# A helical minibinder against a Pontibacter DUF3575 domain-containing protein

The binder covers a largely hydrophobic stretch of β-strands on its target, a DUF3575 domain-containing protein from Pontibacter. Loops carrying both nonpolar and charged side chains border this surface.

Target sequence: MRLHQKLQHSPLLAIPFLLLLSRPVKAQEWLHNFKAYNSVYLELGGNGDAYSINYDLVYYQNWYFKAAARVGVGTNLFFLPEQTSVYPVVPVEAIGMVGRKRKHFEFGLGYTHRFTDAPEEVQQMYFGRIGFRYQVPLGGLLVRVGATPYVSPSSSFKSTGVAVVPRYGLSMGYSF

Starting binder, 63 residues: DDEEKERIRADIAREFVEAFSKALARYVKAIKEGDGEEAEEAYNDIVLATATYVVLMLMLEDD

Co-folded model of the target and the binder:
């Protein structure tokens, strides 16, 4: 009567199960190119203001160089201590990367549009990226980190020309 | 080797906690004072501290 309950909670049964799960991950580390071309991920900071949800597609790859495109939608919610409307932002990015298997150096160029009418807010952000991409080739964990400085022609500063604004991004998600 | 890697991981975690705690305190203060520019800069530092920790831990992964 209670035998199946004892087996369900036995720590001895969890050990072989965990070992079985770990083996497919090791086999996946042998791939040079991504088989999971699609990714969805959350980015904190970076070029999507406070946070963004992103879709990313690797559309070209050879053994060493890969190219991807990314589009997202985010908000400015965490930056508004005063009463200002929450507005959407849309980053788009062209991404190049070099590497093999899981670990790639990334570089990119892109544009983020803030949908705000506030005259003091930056509406247009042209950004670059230099960073690191971790992506399991057969699908699974994706992490991007990087420096994503931007310039804005509409409000680079009140008094002078173009200024580069440093920003940093962390992305985590899933490739499939 | 393995003991040195664990010492490096502990150092990375210590640096992360210090940087994150300082940036978070700045962020909370900026929100309470209504300083949007400081809140944005503090948030950016929170993201930097976290991103640094994540990438360093991933680079130390042997398996």
């Amino acid at each position: 009567m209670r035998l199946h309950q004892k087996l369900q909670h036995s720590p001895l049964l969890a050990i072989p199960f965990l070992l079985l799960l770990s083996r497919p991950v090791k086999a996946q580390e042998w791939l040079h190119n991504f088989k999971a071309y699609n990714s969805v991920y959350l980015e904190l900071g970076g070029n999507g203001d406070a946070y963004s949800i992103n879709y990313d597609l690797v559309y070209y790859q050879n053994w060493y160089f890969k190219a991807a495109a990314r589009v997202g939608v985010g908000t400015n919610l965490f930056f508004l201590p005063e009463q200002t409307s929450v507005y959407p932002v849309v980053p788009v990015e062209a991404i190049g990367m070099v590497g093999r298997k899981r670990k790639h150096f990334e570089f990119g160029l892109g544009y983020t549009h803030r949908f705000t009418d506030a005259p003091e807010e930056v509406q247009q952000m042209y950004f670059g990226r230099i960073g690191f991409r971790y992506q399991v080739p057969l699908g699974g964990l994706l992490v991007r980190v990087g420096a994503t400085p931007y310039v804005s022609p509409s409000s680079s500063f009140k008094s002078t020309g173009v200024a580069v604004v440093p920003r940093y991004g962390l992305s985590m998600g899933y490739s499939f | 080797d393995d003991e040195e890697k664990e010492r490096i991981r502990a150092d990375i975690a210590r640096e992360f906690v210090e940087a994150f705690s300082k940036a978070l305190a700045r962020y909370v203060k900026a929100i309470k004072e209504g300083d949007g520019e400081e809140a944005e800069e503090a948030y950016n530092d929170i993201v930097l501290a976290t991103a640094t920790y994540v990438v360093l831990m991933l680079m130390l992964e042997d398996d």

Helix 2 of the starting binder supplies most of the interface, laying Val47, Ala51, Val54, Val55 and Leu58 along the strands. Binder Tyr43 and Asn44 hydrogen-bond to the target backbone, and binder Glu40 forms salt bridges with target Arg114 and Arg167. All structures and outcomes here are computed predictions, and no binding has been measured.

## Trial 1

The Gly36Gln, Asn44Ser mutant is classified by the prediction as affinity-reducing relative to the starting design. Binder Gln36 rests against target Phe79, which glycine only grazes. Ser44, however, gives up asparagine's packing against target Arg167 and Tyr168 and its hydrogen bond to the Tyr168 backbone. Serine is probably too short to make that bond.

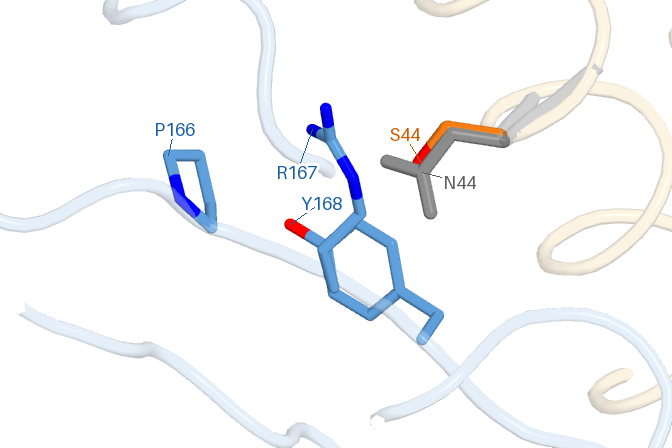
Asn44Ser near target Pro166, Arg167 and Tyr168, with the old binder overlaid on the new pose, the old side chain gray, the new one orange and target residues blue. Only one of the repeated predictions is pictured each time, with dashes for its possible hydrogen bonds; only those that persist from model to model count as bonds in the text.

## Trial 2

The binder is altered by Tyr43Phe, Ala51Ser and Leu58Val, and its modelled grip is greatly loosened. Binder Phe43 still meets target Ala50 and Phe79 but lacks the hydroxyl needed to bond to the Ala50 backbone. Ser51 only brushes target Val145, Val58 loses leucine's contacts with target Tyr134 and Val143, and the binder shifts. Any of these losses could contribute, and the starting design remains the running best.

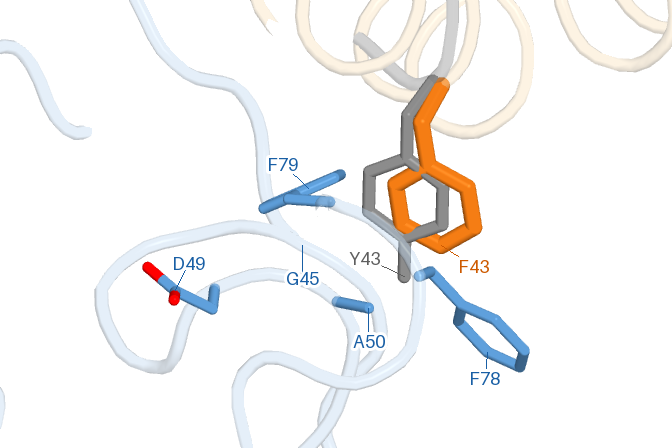
Tyr43Phe near target Ala50, Phe78 and Phe79, with the old binder overlaid on the new pose.

## Trial 3

The predicted affinity with Gly36Ala and Met59Leu is an improvement over the running best. Binder Ala36 sets its methyl group against target Pro81. Leu59 lies against target Phe132, whereas methionine only skims target Lys103. Both replacements add nonpolar contact, so either may account for the gain, and both are carried forward.

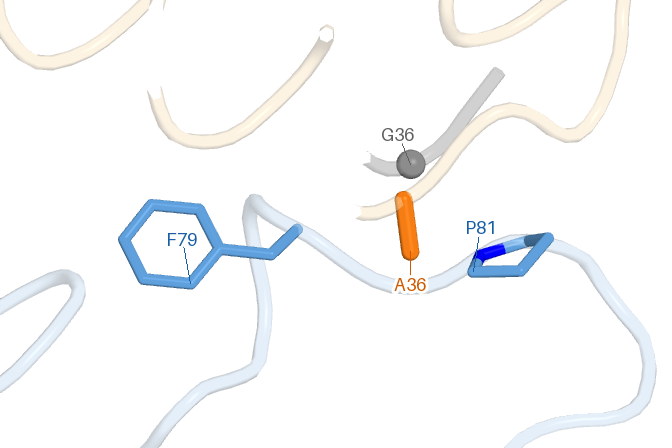
Gly36Ala beside target Phe79 and Pro81.

## Trial 4

According to the prediction, Glu18Pro and Val55Ala make the binder better at holding the target. Binder position 18, in helix 1, has no lasting target contact in either form, and Ala55 meets target Val145 as valine does. Target Lys103 gains a hydrogen bond to the backbone of binder Leu59 and loses its salt bridge with binder Asp63. These contacts do not clearly explain the gain. Both replacements are kept.

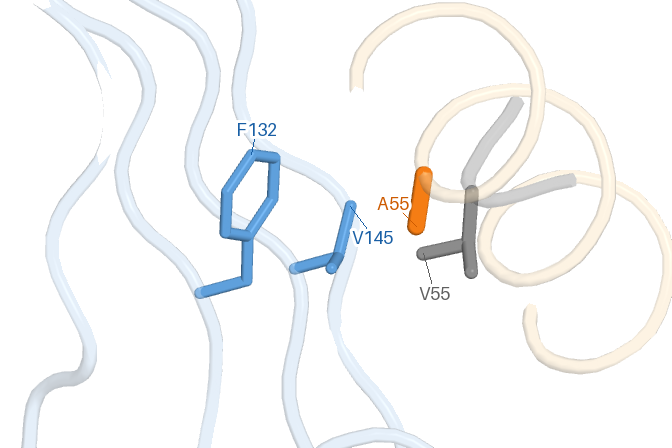
Val55Ala beside target Phe132 and Val145.

## Trial 5

Together, Tyr27Phe, Glu41Gln, Leu48Ile and Thr52Glu sharply weaken predicted binding. The variant cannot be placed reliably on the target, so its contacts are unknown. In the running best, binder Glu41 pairs with target Arg167 and Leu48 leans on target Tyr168, while Tyr27 and Thr52 make no consistent contact. Disturbed contacts or a new charge near the hydrophobic face could be responsible.

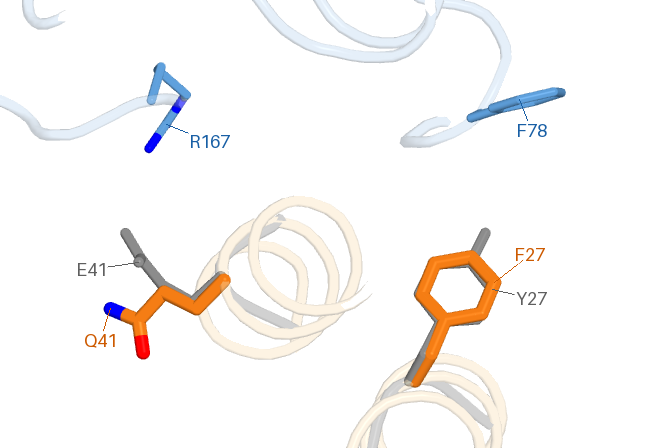
Tyr27Phe and Glu41Gln near target Phe78 and Arg167, with the variant overlaid on the earlier pose.

## Trial 6

As modelled, the combination of Tyr27Phe, Glu40Asp, Thr52Ile and Glu61Ile is a gain for binding. Binder Phe27, in helix 1, gains contact with target Phe79. Asp40 keeps the salt bridge to target Arg167 while its packing moves from target Phe79 to Leu80. Position 52 stays out of contact, and position 61 retains its backbone hydrogen bond to target Lys103.

Elsewhere, binder Tyr43 trades packing against target Ala50 for Leu77, and binder Ala55 loses target Val145. A closer fit to the nonpolar loop around target Phe79 is a plausible cause, though no replacement is isolated. All four enter the running best.

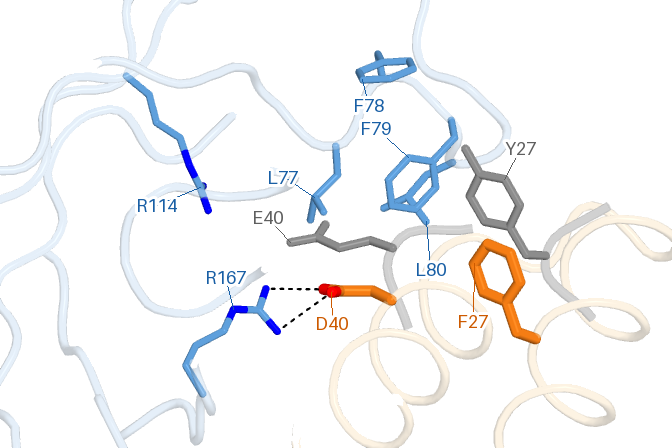
Glu40Asp and Tyr27Phe with target Phe79, Leu80, Arg114 and Arg167.

## Trial 7

The Ala39Thr, Leu58Lys mutant is predicted to be strongly affinity-reducing. No dependable bound arrangement emerges. In the running best, binder Ala39 only grazes target Leu80 and Pro81, whereas Leu58 nestles among target Phe132, Tyr134 and Val143. Placing a charge in that hydrophobic cluster is the likelier cause.

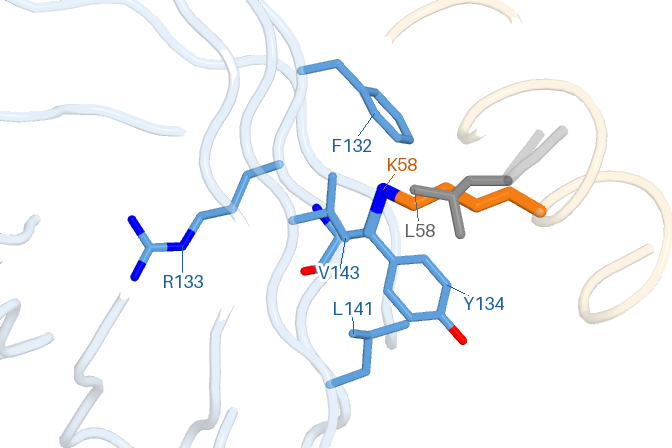
Leu58Lys with target Phe132, Tyr134 and Val143.

## Trial 8

With Asn44His and Asp63Asn, the binder's computed grip is loosened. Binder His44 hydrogen-bonds to target Arg167 but forfeits asparagine's bonds to the backbone of target Pro166 and Tyr168. At the binder's C-terminus, Asn63 adds bonds to the backbone of target Arg100, Arg102 and Lys103. Packing against target Phe79 and Leu80 also diminishes. Taken with the serine variant, this suggests that asparagine at position 44 has the geometry the target backbone needs.

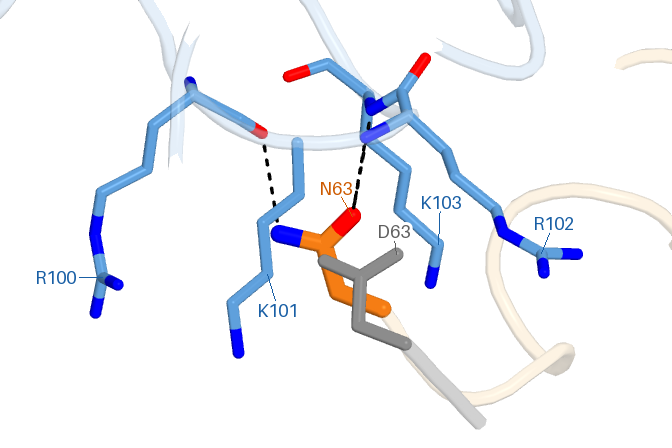
Asp63Asn beside target Arg100, Lys101, Arg102 and Lys103.

## Trial 9

The predicted affinity with Ala36Gly, Ala49Pro and Leu59Met is a steep decline from the running best. Binder Gly36 loses firm contact with target Pro81, while Met59 preserves leucine's contacts with target Lys103 and Phe132. Position 49 does not engage the target, but proline in mid-helix probably distorts helix 2. Consistent with this, binder Val47 loses target Leu44.

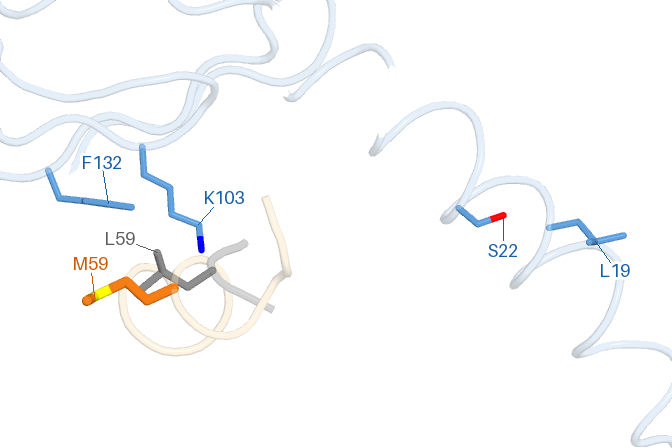
Leu59Met with target Leu19, Ser22, Lys103 and Phe132.

## Trial 10

According to the prediction, Leu58Tyr and Ile61Tyr make the binder much worse at holding the target. Binder Tyr58 keeps target Phe132 and Tyr134 and adds hydrogen bonds with target Lys103 and His104, but no longer reaches Val143. Tyr61 loses the backbone bond to target Lys103. The binder moves and sheds contacts with target Leu80 and Pro81, suggesting that bulky rings at one end unseat the other.

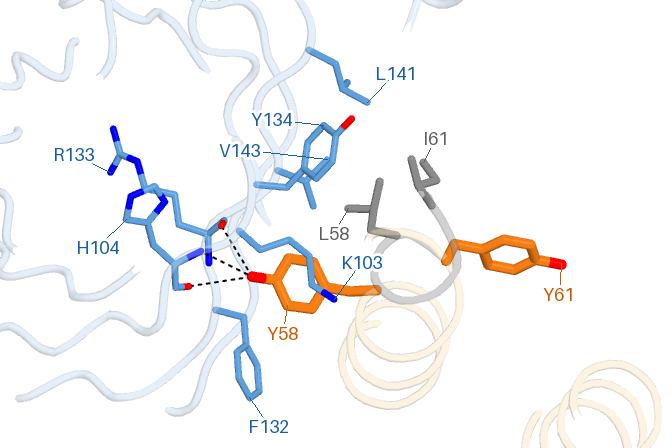
Leu58Tyr and Ile61Tyr with target Lys103, His104, Phe132, Tyr134 and Val143.

## Trial 11

Glu37Gln, Leu58Ser, Ile61Ser and Asp63Glu together greatly weaken modelled binding. Binder position 37 remains out of contact, Ser61 keeps the backbone bond to target Lys103, and Glu63 moves from target Lys101 and Lys103 to Arg102 and Tyr134. Ser58 bonds through its backbone to target Lys103 but loses all of leucine's hydrophobic packing, which is probably the main cost.

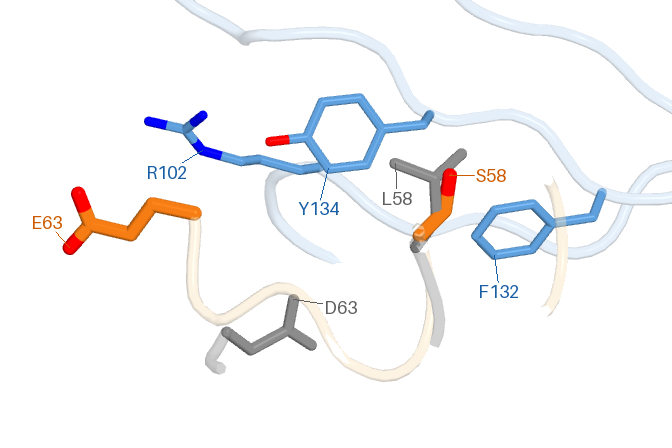
Asp63Glu and Leu58Ser near target Arg102, Phe132 and Tyr134, with the old binder overlaid on the new pose.

## Trial 12

As modelled, Val47Trp with Ile52Val is a large loss for binding. The prediction finds no reliable placement for this variant. In the running best, binder Val47 fits against target Leu44 and Gly169, while Ile52 has no regular partner on the target. Glycine lets the helix approach the strand closely, so tryptophan probably lacks room.

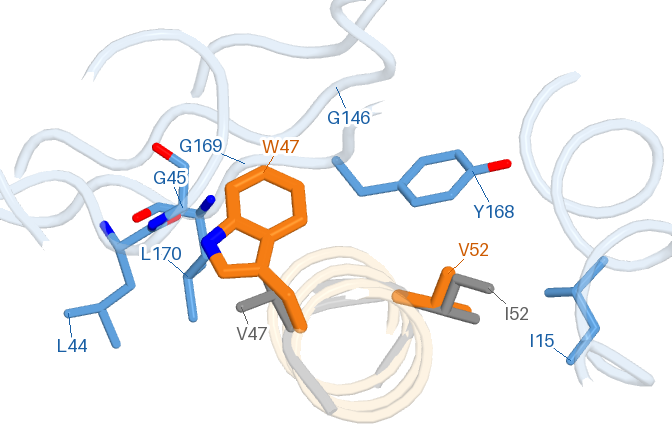
Val47Trp and Ile52Val near target Leu44, Tyr168 and Gly169, with the variant overlaid on the earlier pose.

## Trial 13

The Glu41Gln, Ala51Trp mutant is classified as affinity-reducing in the prediction. Binder position 41 has no persistent contact before or after. Trp51 keeps alanine's contact with target Val145 and adds hydrogen bonds to the backbone of target Gly146 and Gly169. The contacts do not explain the decline, which shows that a busier interface need not be a better one.

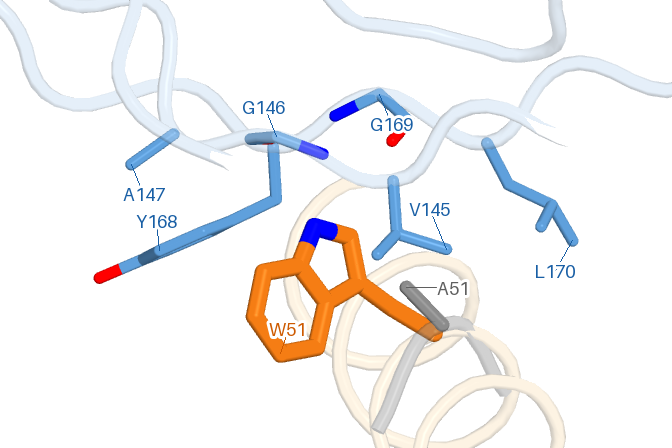
Ala51Trp with target Val145, Gly146 and Gly169.

## Trial 14

The binder is altered by Glu41Ala, Tyr43Phe and Ala51Leu, and its predicted grip becomes far looser. Binder Ala41 stays clear of the target, and Leu51 covers target Gly146 as well as Val145. Phe43 again loses the bond to the target Ala50 backbone, and binder Ala36 and Asp40 release target Pro81 and Leu80. Both Phe43 variants fare badly, implicating the hydroxyl, but both also replace Ala51.

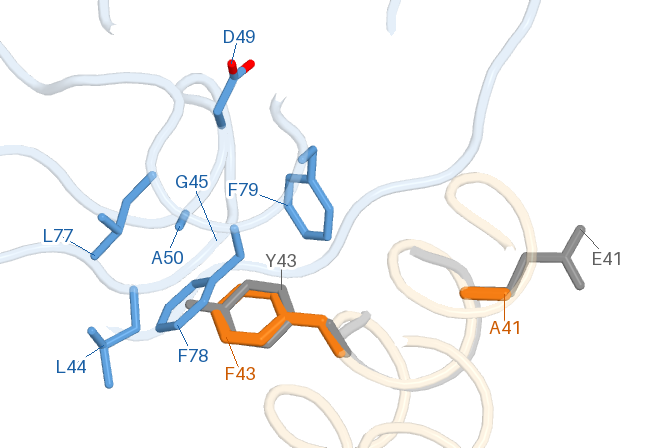
Tyr43Phe and Glu41Ala with target Ala50, Leu77, Phe78 and Phe79.

## Trial 15

The computed affinity with Ala19Met, Glu38Tyr, Leu59Asp and Asp63Tyr falls far below that of the running best. Binder positions 19 and 38 remain outside the interface. Asp59 exchanges packing against target Phe132 for a salt bridge with target Lys103, and Tyr63 loses target Lys101 and Lys103. Binder Leu60 moves onto target Phe132 as Leu58 leaves it, and binder Ile61 loses its backbone bond. The new ion pair apparently cannot offset this rearrangement.

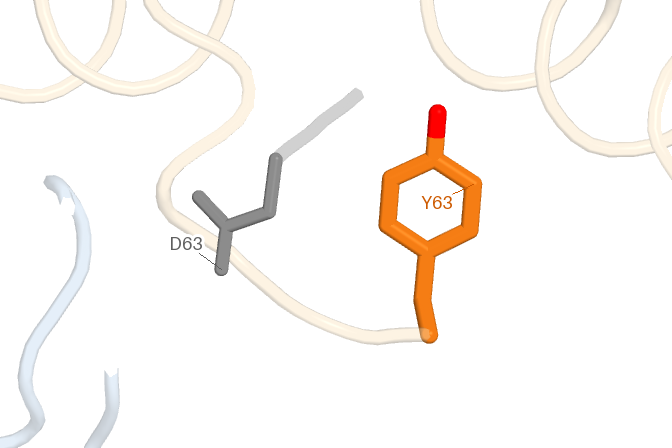
Asp63Tyr, with the old binder overlaid on the new pose and no target residue near enough to draw.

## Trial 16

According to the prediction, Ala30Gly, Ala42Gly and Thr50Met make the binder better at holding the target. Binder position 30 still only skims target Pro81, and position 42 remains out of contact. Met50 lightly brushes target Leu44 and Leu170, whereas threonine sits firmly against Leu170. The contacts offer no clear reason for the gain. All three replacements are carried forward.

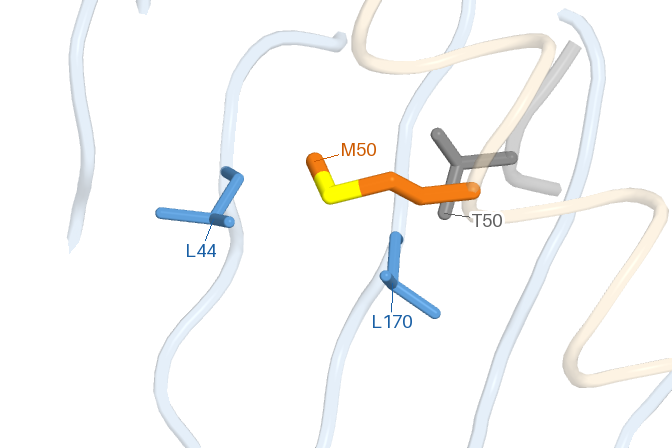
Thr50Met beside target Leu44 and Leu170.

## Trial 17

Ile31His, Val47Asn and Asp63Ser together severely weaken predicted binding. Binder His31 maintains contact with target Pro81. Asn47 loses valine's close fit against target Leu44 and Gly169, and Ser63 keeps only a glancing contact with Lys103 in the target's basic loop. A polar amide on a nonpolar patch and the loss of a complementary negative charge may both contribute.

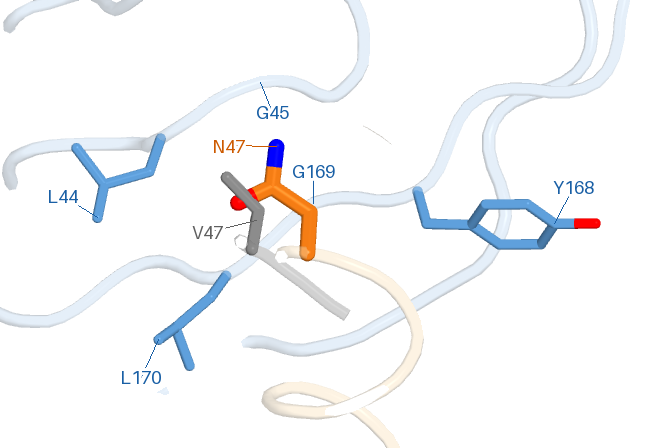
Val47Asn with target Leu44, Gly45, Tyr168 and Gly169.

## Final design and target preferences

The overall best is the design from trial 16, which accumulates the replacements of trials 3, 4, 6 and 16. It is predicted to bind far better than the starting design, and its interface is modelled with confidence.

Final binder sequence: DDEEKERIRADIAREFVPAFSKALARFVKGIKEGDAEEADEGYNDIVLAMAIYVALMLLLIDD

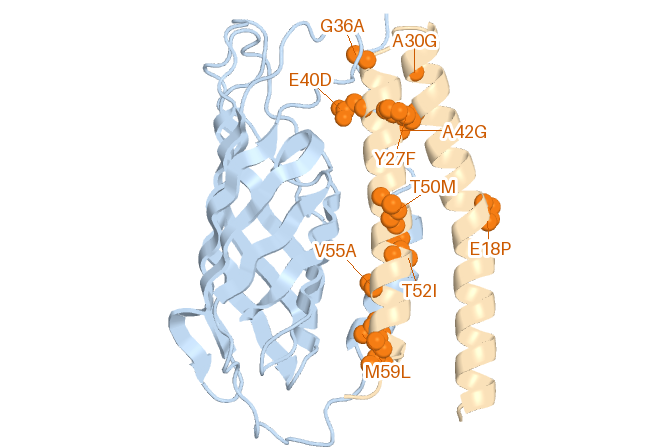
The final complex, with the target pale blue, the binder pale orange and side chains that differ from the start as orange spheres.

Because every trial combines replacements, the preferences of single positions are inferences. Along the strands, the predictions favor a helix with small to medium aliphatic side chains. Binder Val47 fits target Leu44 and Gly169, Leu48 meets target Tyr168, Ala51 and Ala55 cover target Val145, and Val54 meets target Leu170. Binder Leu58 fills the cluster of target Phe132, Tyr134 and Val143, with Leu59 alongside.

The favored polar anchors are binder Tyr43 and Asn44, which bond to the target backbone, and an acidic residue at position 40 opposite target Arg167. Nonpolar binder Phe27, Ile31 and Ala36 suit the target loop from Phe79 to Pro81. The binder's tail, ending in Asp63, lies along the target's basic loop and bonds through its backbone to target Lys103.

The predictions disfavor bulky or polar residues at binder positions 47 and 51, serine or histidine at 44, and removal of the Tyr43 hydroxyl. They also argue against smaller, charged or aromatic substitutes for Leu58, aspartate at 59, and proline in the middle of helix 2.